# Reading antibody mutations against dihydrodipicolinate reductase

The target is dihydrodipicolinate reductase from Paracoccaceae: MITAIFLSLMATSAAAQETLIKRSDFLSAVATNILEIRLLSLQLKVLDSGEITGKAFGRGVTGSWEWTDGFFCRSMTWGDRELEYNCQQVKKDGASLIFTSDKGTGRSATFYLRPETQ

The starting binder is an antibody Fv, with its heavy and light chains each numbered sequentially: VH: QVQLVQSGAEVKKPGSSVKVSCKASGYTFTTYLISWVRQAPGQGLEYLGIINPERGYTNYNEKFKGRVTITADKSTSTAYMELSSLRSEDTAVYYCARLVFFPFTGGALLDVWGQGTMVTVSS VL: DVVMTQSPLSLPVTLGQPASISCRSSQSLLFLNSFDALYWFQQRPGQSPRRLIYEASNRDSGVPDRFSGSGSGTDFTLKISRVEAEDVGVYYCMQSVEFPLTFGQGTKLEIK

Modelled complex:
């Protein structure tokens, strides 16, 4: 006699992704973390003041952000190169944030969430 | 002057491996990526992979499925590419190239190339 | 992978005449509504590739002004206004919007 418990859920699932809609959920994800792309030596800090700071390849990153209609909307400068204002969909995937430009229709960048004390 | 100087030509048998070196000078080695690109005789250019020398992070072209290993030695400012399980189709000139990556724009520029290393795979 | 397609693959040109090389990508190369991640390289016979044009239209330092790049999205062109003997070689376009980096097949420019 085989029970339903013996045949219950042996499914493996891919890591669940969560689209961040609330500003507070986004801030909770970034508040104690550095956003990092390791291949590119890129490190960003997103502050609740609306500032972005960081570095990439030894050059400074500065910028500003706001949370608008469920999107991370930002402008940035890297060294002397200016990146235009763009609103991005943010998904959390475990220890990563996935930013997708043009309100989720554009290209994506995945940042690892590295704890600041580590 | 920024230079990438590669190791000399090699003749290899099928099934063996080859390791090509790329010594960088004239800049801070850890501030740029190093890419590896090959060119079979009479053919176009093909991306193999890339390394960030600062901490050794890599990206590989999946076509080569674990046959390519790229490393860097910061103490000698030298990058290496190793290709294993060599086949006659791997006969090519292998180039290293310095890559400037624009982290927020996704653009990349292979601005300085090594002189190339001919690898011939024959019995 | 982003497929890069060049045409023509062979381009015989009379000295002093213009040349035009087309590059088409399977996906838009426009990144962050800011620039096209499209690059042109020249490879002279027996030499390593040399960068010519970055971000579709910007001439690299030391590249003669007879070279120009244009286009956007998926369609790009390299033009040489007046071909000189030193321009003989193979020209490649490359995309860098995503890994793996991919190249066009190359266009062999020859003087006829």

Every structure and every effect on binding described here is a computed prediction, not a laboratory measurement.

## Light phenylalanine 35 to aspartate

Would mutating light phenylalanine 35 to aspartate make the antibody bind any differently? No, predicted binding is essentially the same.

In CDR-L1, light Phe35 only grazes target Arg81, whereas aspartate forms a salt bridge with it. The new charge pair may earn no more than it costs to strip water from both partners. The starting design remains the running best.

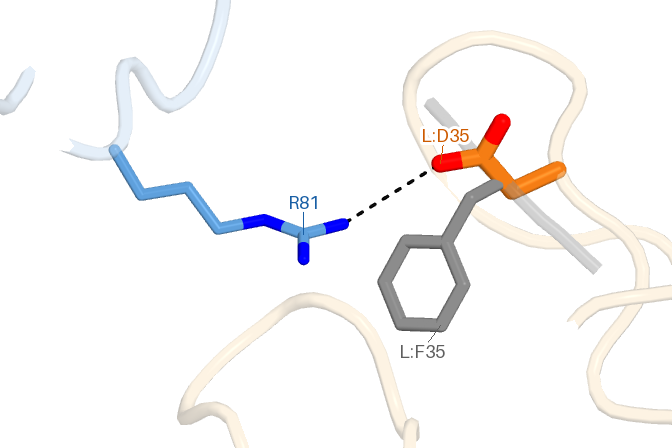
Light phenylalanine 35 to aspartate beside target Arg81, with the old side chain in gray, the new one in orange and the target's residues in blue. These views use one predicted model apiece and draw its polar contacts as dashes; the description keeps to bonds found in a majority of the models.

## Heavy asparagine 52 to tyrosine, light valine 97 to tryptophan

Should we expect heavy asparagine 52 to tyrosine, together with light valine 97 to tryptophan, to leave binding intact or change it? The prediction is a large change for the worse.

Heavy Asn52, in CDR-H2, rests against target Leu39 and hydrogen-bonds to its backbone and to target Ser41. Light Val97, in CDR-L3, lies against target Arg107. The mutated antibody cannot be placed reliably on the target. Bulky rings plausibly crowd these sites, but we cannot tell which mutation is responsible. Neither is kept.

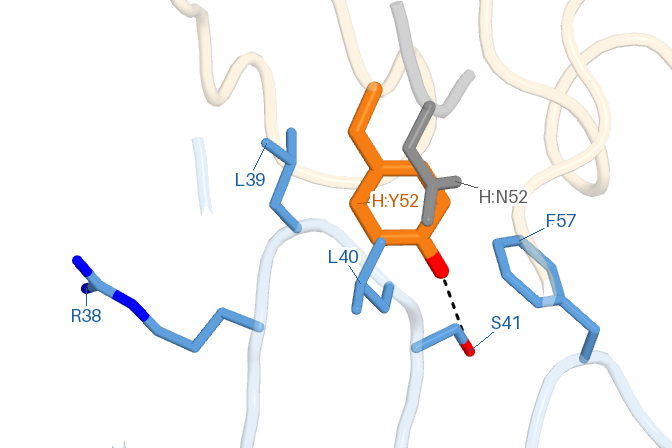
Heavy asparagine 52 to tyrosine, with target Arg38, Leu39, Leu40, Ser41 and Phe57.

## Light leucine 32 to serine

A quick check on light leucine 32 to serine: gain, loss or wash? A predicted gain.

Light Leu32, in CDR-L1, brushes target Arg74, Gln88 and Ser101, while serine just reaches target Glu84. A small polar residue may suit these polar surroundings better, although such faint contacts do not really explain the result. The design with light Ser32 becomes the running best.

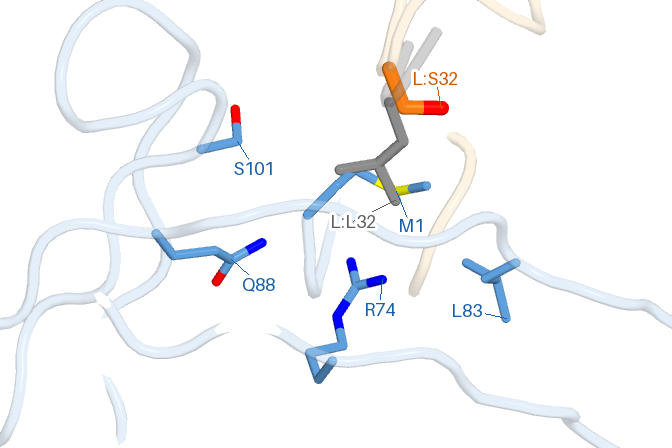
Light leucine 32 to serine, with target Met1, Arg74, Leu83, Gln88 and Ser101.

## Light serine 32 to glycine

Should light serine 32 to glycine be avoided? Not necessarily, since it is predicted to be neutral.

Glycine gives up the faint touch on target Glu84 and finds no lasting partner. Elsewhere, light Glu98 regains a salt bridge to target Arg107 seen in the starting design. Since glycine does about as well as serine, the earlier gain probably owes more to removing leucine than to adding a hydroxyl. Serine stays.

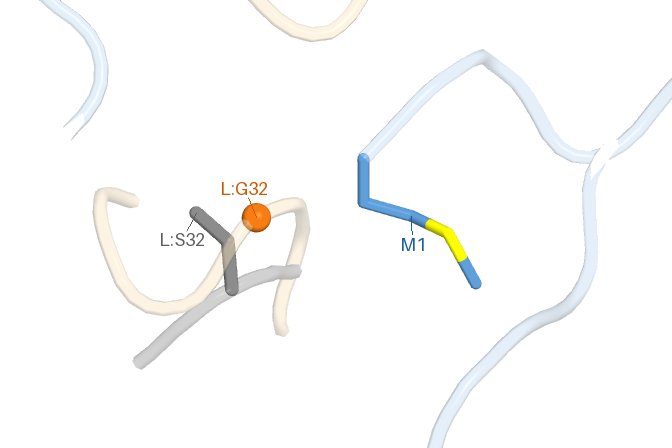
Light serine 32 to glycine, with target Met1.

## Heavy threonine 105 to serine

Would heavy threonine 105 to serine leave the antibody binding any differently from the running best? No, its modelled binding is about equal.

Heavy Thr105, in CDR-H3, skims target Arg81, and serine skims both that residue and target Leu83. The salt bridge from light Glu98 to target Arg107 appears here too. Threonine's extra methyl group seems to matter little in this pose, and the running best is unchanged.

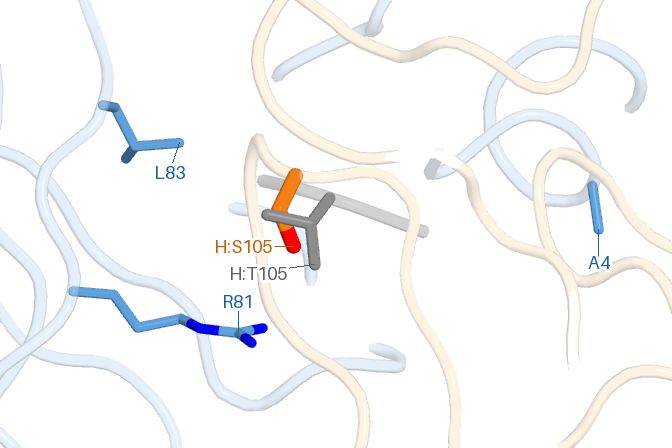
Heavy threonine 105 to serine, with target Ala4, Arg81 and Leu83.

## Light phenylalanine 35 to leucine

Do you expect light phenylalanine 35 to leucine to preserve binding or alter it? The prediction leaves it intact.

Leucine loses the ring's marginal contact with target Arg81, and light Phe31 stops resting on target Arg107. Phenylalanine, aspartate and leucine all fare similarly at light position 35, which suggests that little depends on it. Phenylalanine stays.

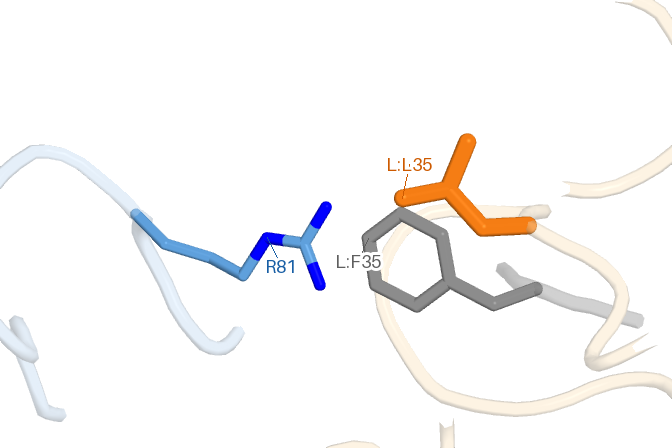
Light phenylalanine 35 to leucine, with target Arg81.

## Heavy phenylalanine 102 to tyrosine, heavy phenylalanine 104 to isoleucine

Take heavy phenylalanine 102 to tyrosine with heavy phenylalanine 104 to isoleucine: gain, loss or wash? A computed wash.

In the running best, heavy Phe102 lies against target Trp78 and Arg81, while heavy Phe104 occupies a hydrophobic patch of target Leu42, Val61, Met76, Trp78 and Leu83. With both CDR-H3 mutations the antibody shifts: its Tyr102 only grazes target Met1, Ile2 and Arg59, and its Ile104 leans on that same arginine. The contacts do not explain why so much rearrangement makes so little difference. Neither mutation is carried forward.

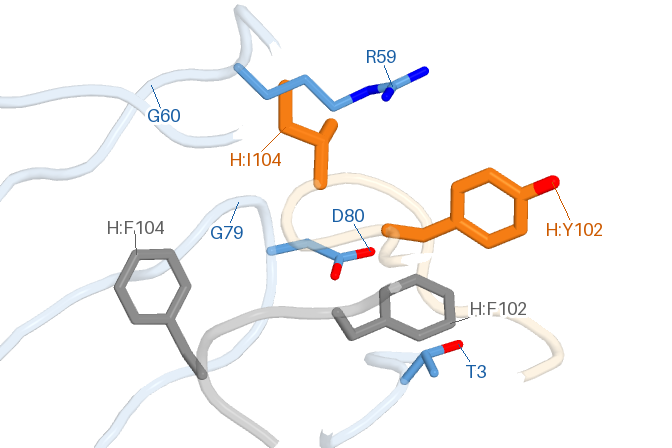
Heavy phenylalanine 102 to tyrosine and phenylalanine 104 to isoleucine, with the old binder laid onto the new pose near target Thr3, Arg59, Gly60, Gly79 and Asp80.

## Light glutamate 55 to tryptophan

Is light glutamate 55 to tryptophan one to avoid? Not necessarily, as predicted binding hardly moves.

Light Glu55, in CDR-L2, forms a salt bridge with target Arg81, which tryptophan merely brushes. Adding a bridge to this arginine was neutral, and so is removing one, so charge pairing there appears to be worth little. The running best keeps glutamate.

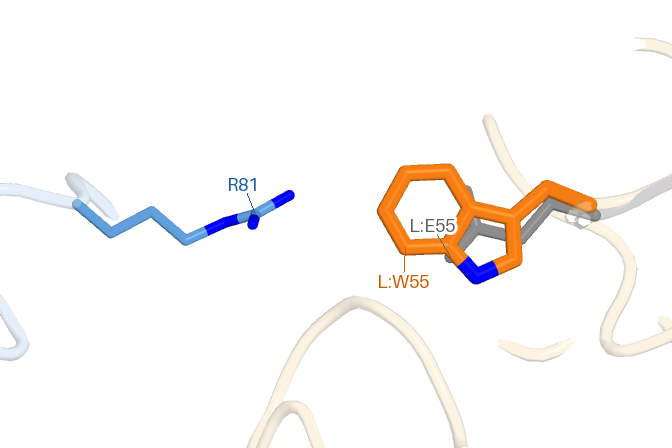
Light glutamate 55 to tryptophan, with the old binder laid onto the new pose near target Arg81.

## Heavy phenylalanine 101 to leucine

Would a design with heavy phenylalanine 101 to leucine bind any differently from the running best? Yes, it is predicted to bind far more strongly.

Heavy Phe101 presses against target Leu40 and Phe57. Leucine touches these and target Trp78 only lightly, but the pose shifts and its CDR-H3 neighbours change partners. Heavy Val100 now meets target Phe57 and Trp78, and heavy Pro103 leaves that tryptophan. Heavy Phe102 moves off target Arg81 and onto target Leu42, which heavy Phe104 vacates.

The likely lesson is that a smaller side chain lets the loop reseat, with heavy Phe102 in the hydrophobic patch. Heavy Leu101 joins light Ser32 in the running best.

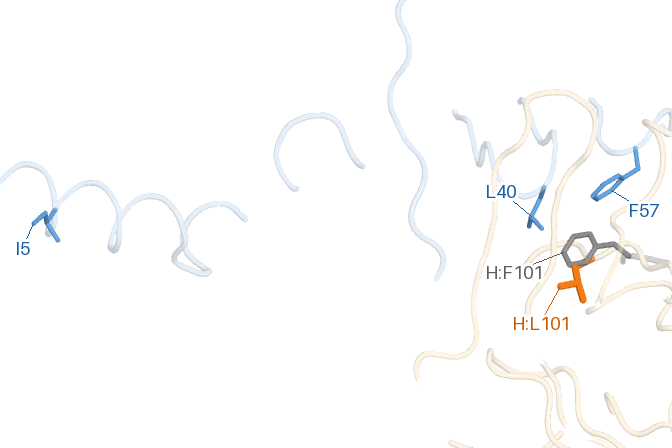
Heavy phenylalanine 101 to leucine, with target Ile5, Leu40 and Phe57.

## Heavy glycine 106 to proline

Should we expect heavy glycine 106 to proline to leave binding intact or change it? It changes predicted binding, and much for the worse.

Heavy Gly106, in CDR-H3, scarcely reaches target Trp78. Proline settles against target Arg81 and the antibody moves. Heavy Phe102 leaves target Leu42 for Arg81, heavy Pro103 returns to target Trp78, and heavy Val100 loses it. In CDR-H2, Asn52 gains a hydrogen bond to the backbone of target Arg38, while heavy Tyr57 loses target Leu39.

In this setting, proline's rigid backbone seems to undo much of the loop's reseating. The design is set aside.

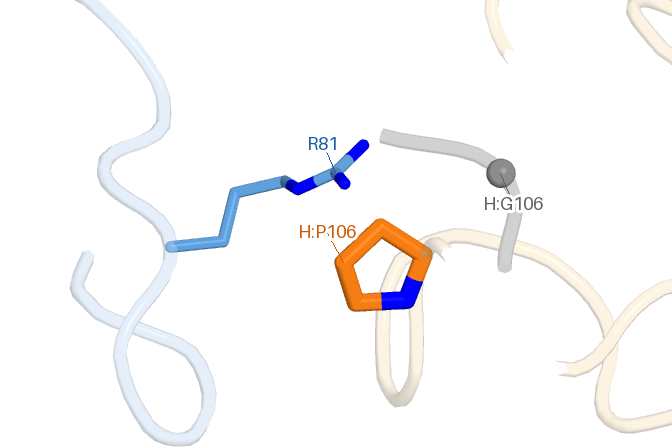
Heavy glycine 106 to proline, with the old binder laid onto the new pose near target Arg81.

## Heavy asparagine 52 to tryptophan, heavy threonine 105 to tyrosine

What about heavy asparagine 52 to tryptophan with heavy threonine 105 to tyrosine: gain, loss or wash? A large predicted loss.

Heavy Asn52 hydrogen-bonds to target Ser41 and the backbone of target Leu39. Heavy Thr105 by now hydrogen-bonds to target Arg81 and lies against it and target Leu83. With both replaced, no trustworthy pose emerges. Both designs with a large ring at heavy position 52 fare badly, which hints at a tight site, but neither isolates that mutation. The running best stands.

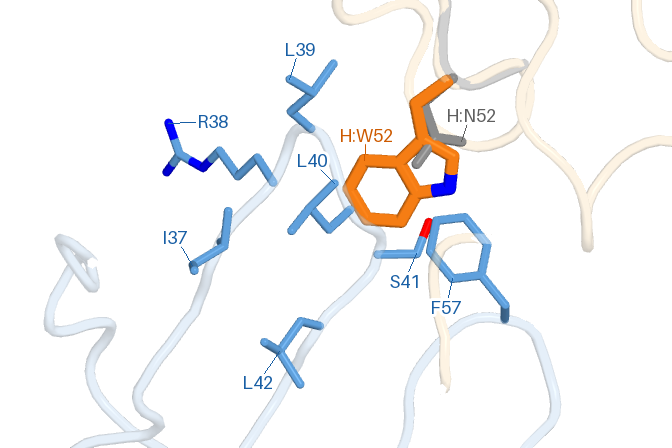
Heavy asparagine 52 to tryptophan, with the variant laid onto the earlier design's pose beside target Ile37 through Leu42 and Phe57.

## Heavy asparagine 59 to histidine

Should we steer clear of heavy asparagine 59 to histidine? Not necessarily, because the modelled effect is neutral.

Either residue at this CDR-H2 position makes only glancing contact with target Leu39. It probably sits at the rim of the interface, with room for a different polar side chain. Asparagine is retained.

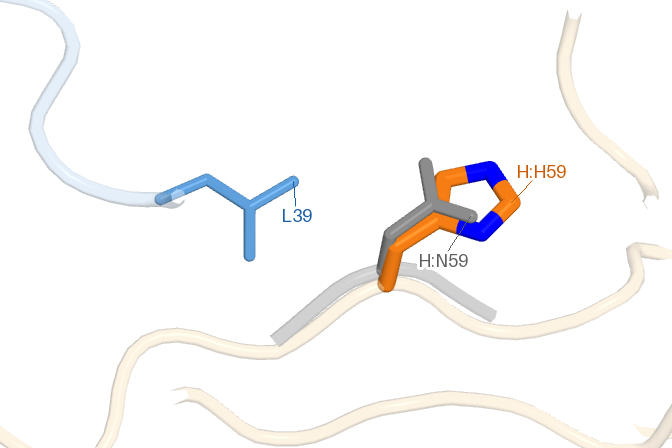
Heavy asparagine 59 to histidine, with target Leu39.

## Heavy phenylalanine 102 to leucine

Would heavy phenylalanine 102 to leucine make the antibody bind any differently? Yes, it is expected to bind far more weakly.

Heavy Phe102 nestles among target Leu42, Ala56, Val61, Met76, Trp78 and Leu83. Leucine holds on to Trp78 alone, and the pose shifts. Heavy Val100 loses target Phe57 and Trp78, heavy Leu101 takes up Phe57, heavy Pro103 trades target Leu40 for Trp78, and heavy Phe104 returns to target Leu42.

Leucine is hydrophobic, but it apparently lacks the breadth to span this patch. Phenylalanine stays.

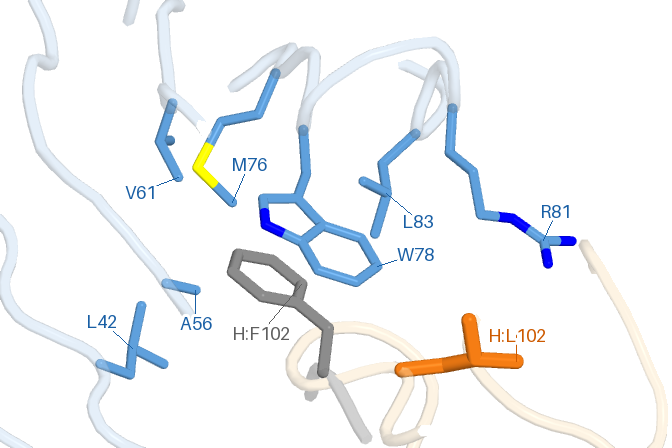
Heavy phenylalanine 102 to leucine, with target Leu42, Ala56, Val61, Met76, Trp78, Arg81 and Leu83.

## Heavy glycine 106 to proline, light leucine 30 to arginine

Do you expect heavy glycine 106 to proline, paired with light leucine 30 to arginine, to preserve binding or change it? The predicted change is for the better.

Where heavy Gly106 grazed target Trp78, proline makes a backbone hydrogen bond to target Arg81. In CDR-L1, Leu30 only brushed target Arg107, and arginine makes a backbone hydrogen bond to it. Heavy Pro103 moves from target Leu40 to Ile37, and light Asn33 settles against target Glu84.

Proline alone was strongly unfavorable, so adding light Arg30 reverses its outcome, perhaps by helping to hold the pose. Arginine is not tested alone, so we cannot say whether proline contributes to the gain. Both enter the running best.

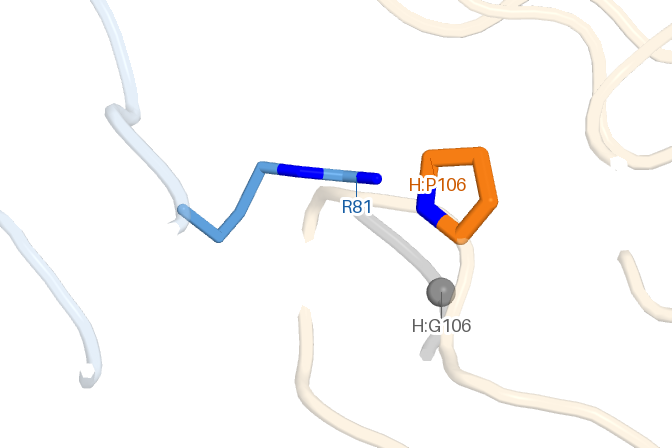
Heavy glycine 106 to proline, with target Arg81.

## Heavy phenylalanine 102 to methionine

A quick check on heavy phenylalanine 102 to methionine: gain, loss or wash? A large loss in computed binding.

Methionine gives up the ring's packing across the hydrophobic patch and merely skims target Leu40. Heavy Pro103 also loses target Ile37, and heavy Thr105 no longer rests against target Arg81. Since neither a branched nor a flexible hydrophobic side chain substitutes here, the patch probably prefers a broad, flat ring. Phenylalanine is kept.

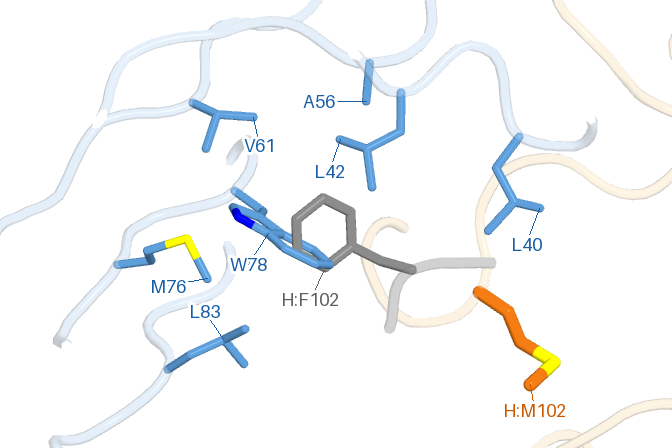
Heavy phenylalanine 102 to methionine, with target Leu40, Leu42, Ala56, Val61, Met76, Trp78 and Leu83.

## The resulting design

The best design overall carries light leucine 32 to serine, heavy phenylalanine 101 to leucine, heavy glycine 106 to proline and light leucine 30 to arginine. It is predicted to bind far better than the start, and its interface is modelled with confidence.

Its sequence is: VH: QVQLVQSGAEVKKPGSSVKVSCKASGYTFTTYLISWVRQAPGQGLEYLGIINPERGYTNYNEKFKGRVTITADKSTSTAYMELSSLRSEDTAVYYCARLVLFPFTPGALLDVWGQGTMVTVSS VL: DVVMTQSPLSLPVTLGQPASISCRSSQSLRFSNSFDALYWFQQRPGQSPRRLIYEASNRDSGVPDRFSGSGSGTDFTLKISRVEAEDVGVYYCMQSVEFPLTFGQGTKLEIK

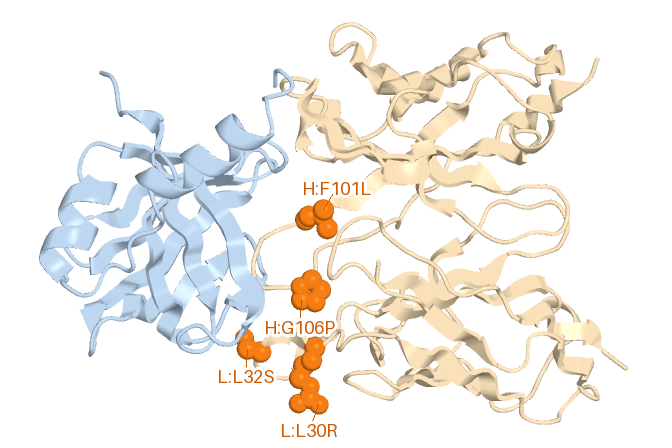
The whole final complex, with the target in pale blue, the binder in pale orange and the side chains that differ from the start as orange spheres.

## What does this target want from a binder?

Most clearly, the predictions favor phenylalanine at heavy position 102, seated on the hydrophobic face of the target's strands around Leu42, Met76 and Trp78. They prefer leucine to phenylalanine at heavy 101, apparently because the loop can then adopt that seat, with heavy Val100 against target Phe57 and Trp78.

They also favor compact hydrogen-bonding residues nearby: heavy Asn52 at target Leu39 and Ser41, and heavy Thr105 at target Arg81. The evidence against bulky rings at these positions, and at light 97, comes only from paired mutations. On the light chain, a small residue suits position 32, while Ser28, Arg30, Phe31 and Val97 surround target Arg107 with backbone hydrogen bonds and nonpolar packing.

Salt bridges to target Arg81 bring little predicted benefit. Once the loop is seated, the predictions argue against leucine or methionine at heavy 102, and against heavy Pro106 without light Arg30.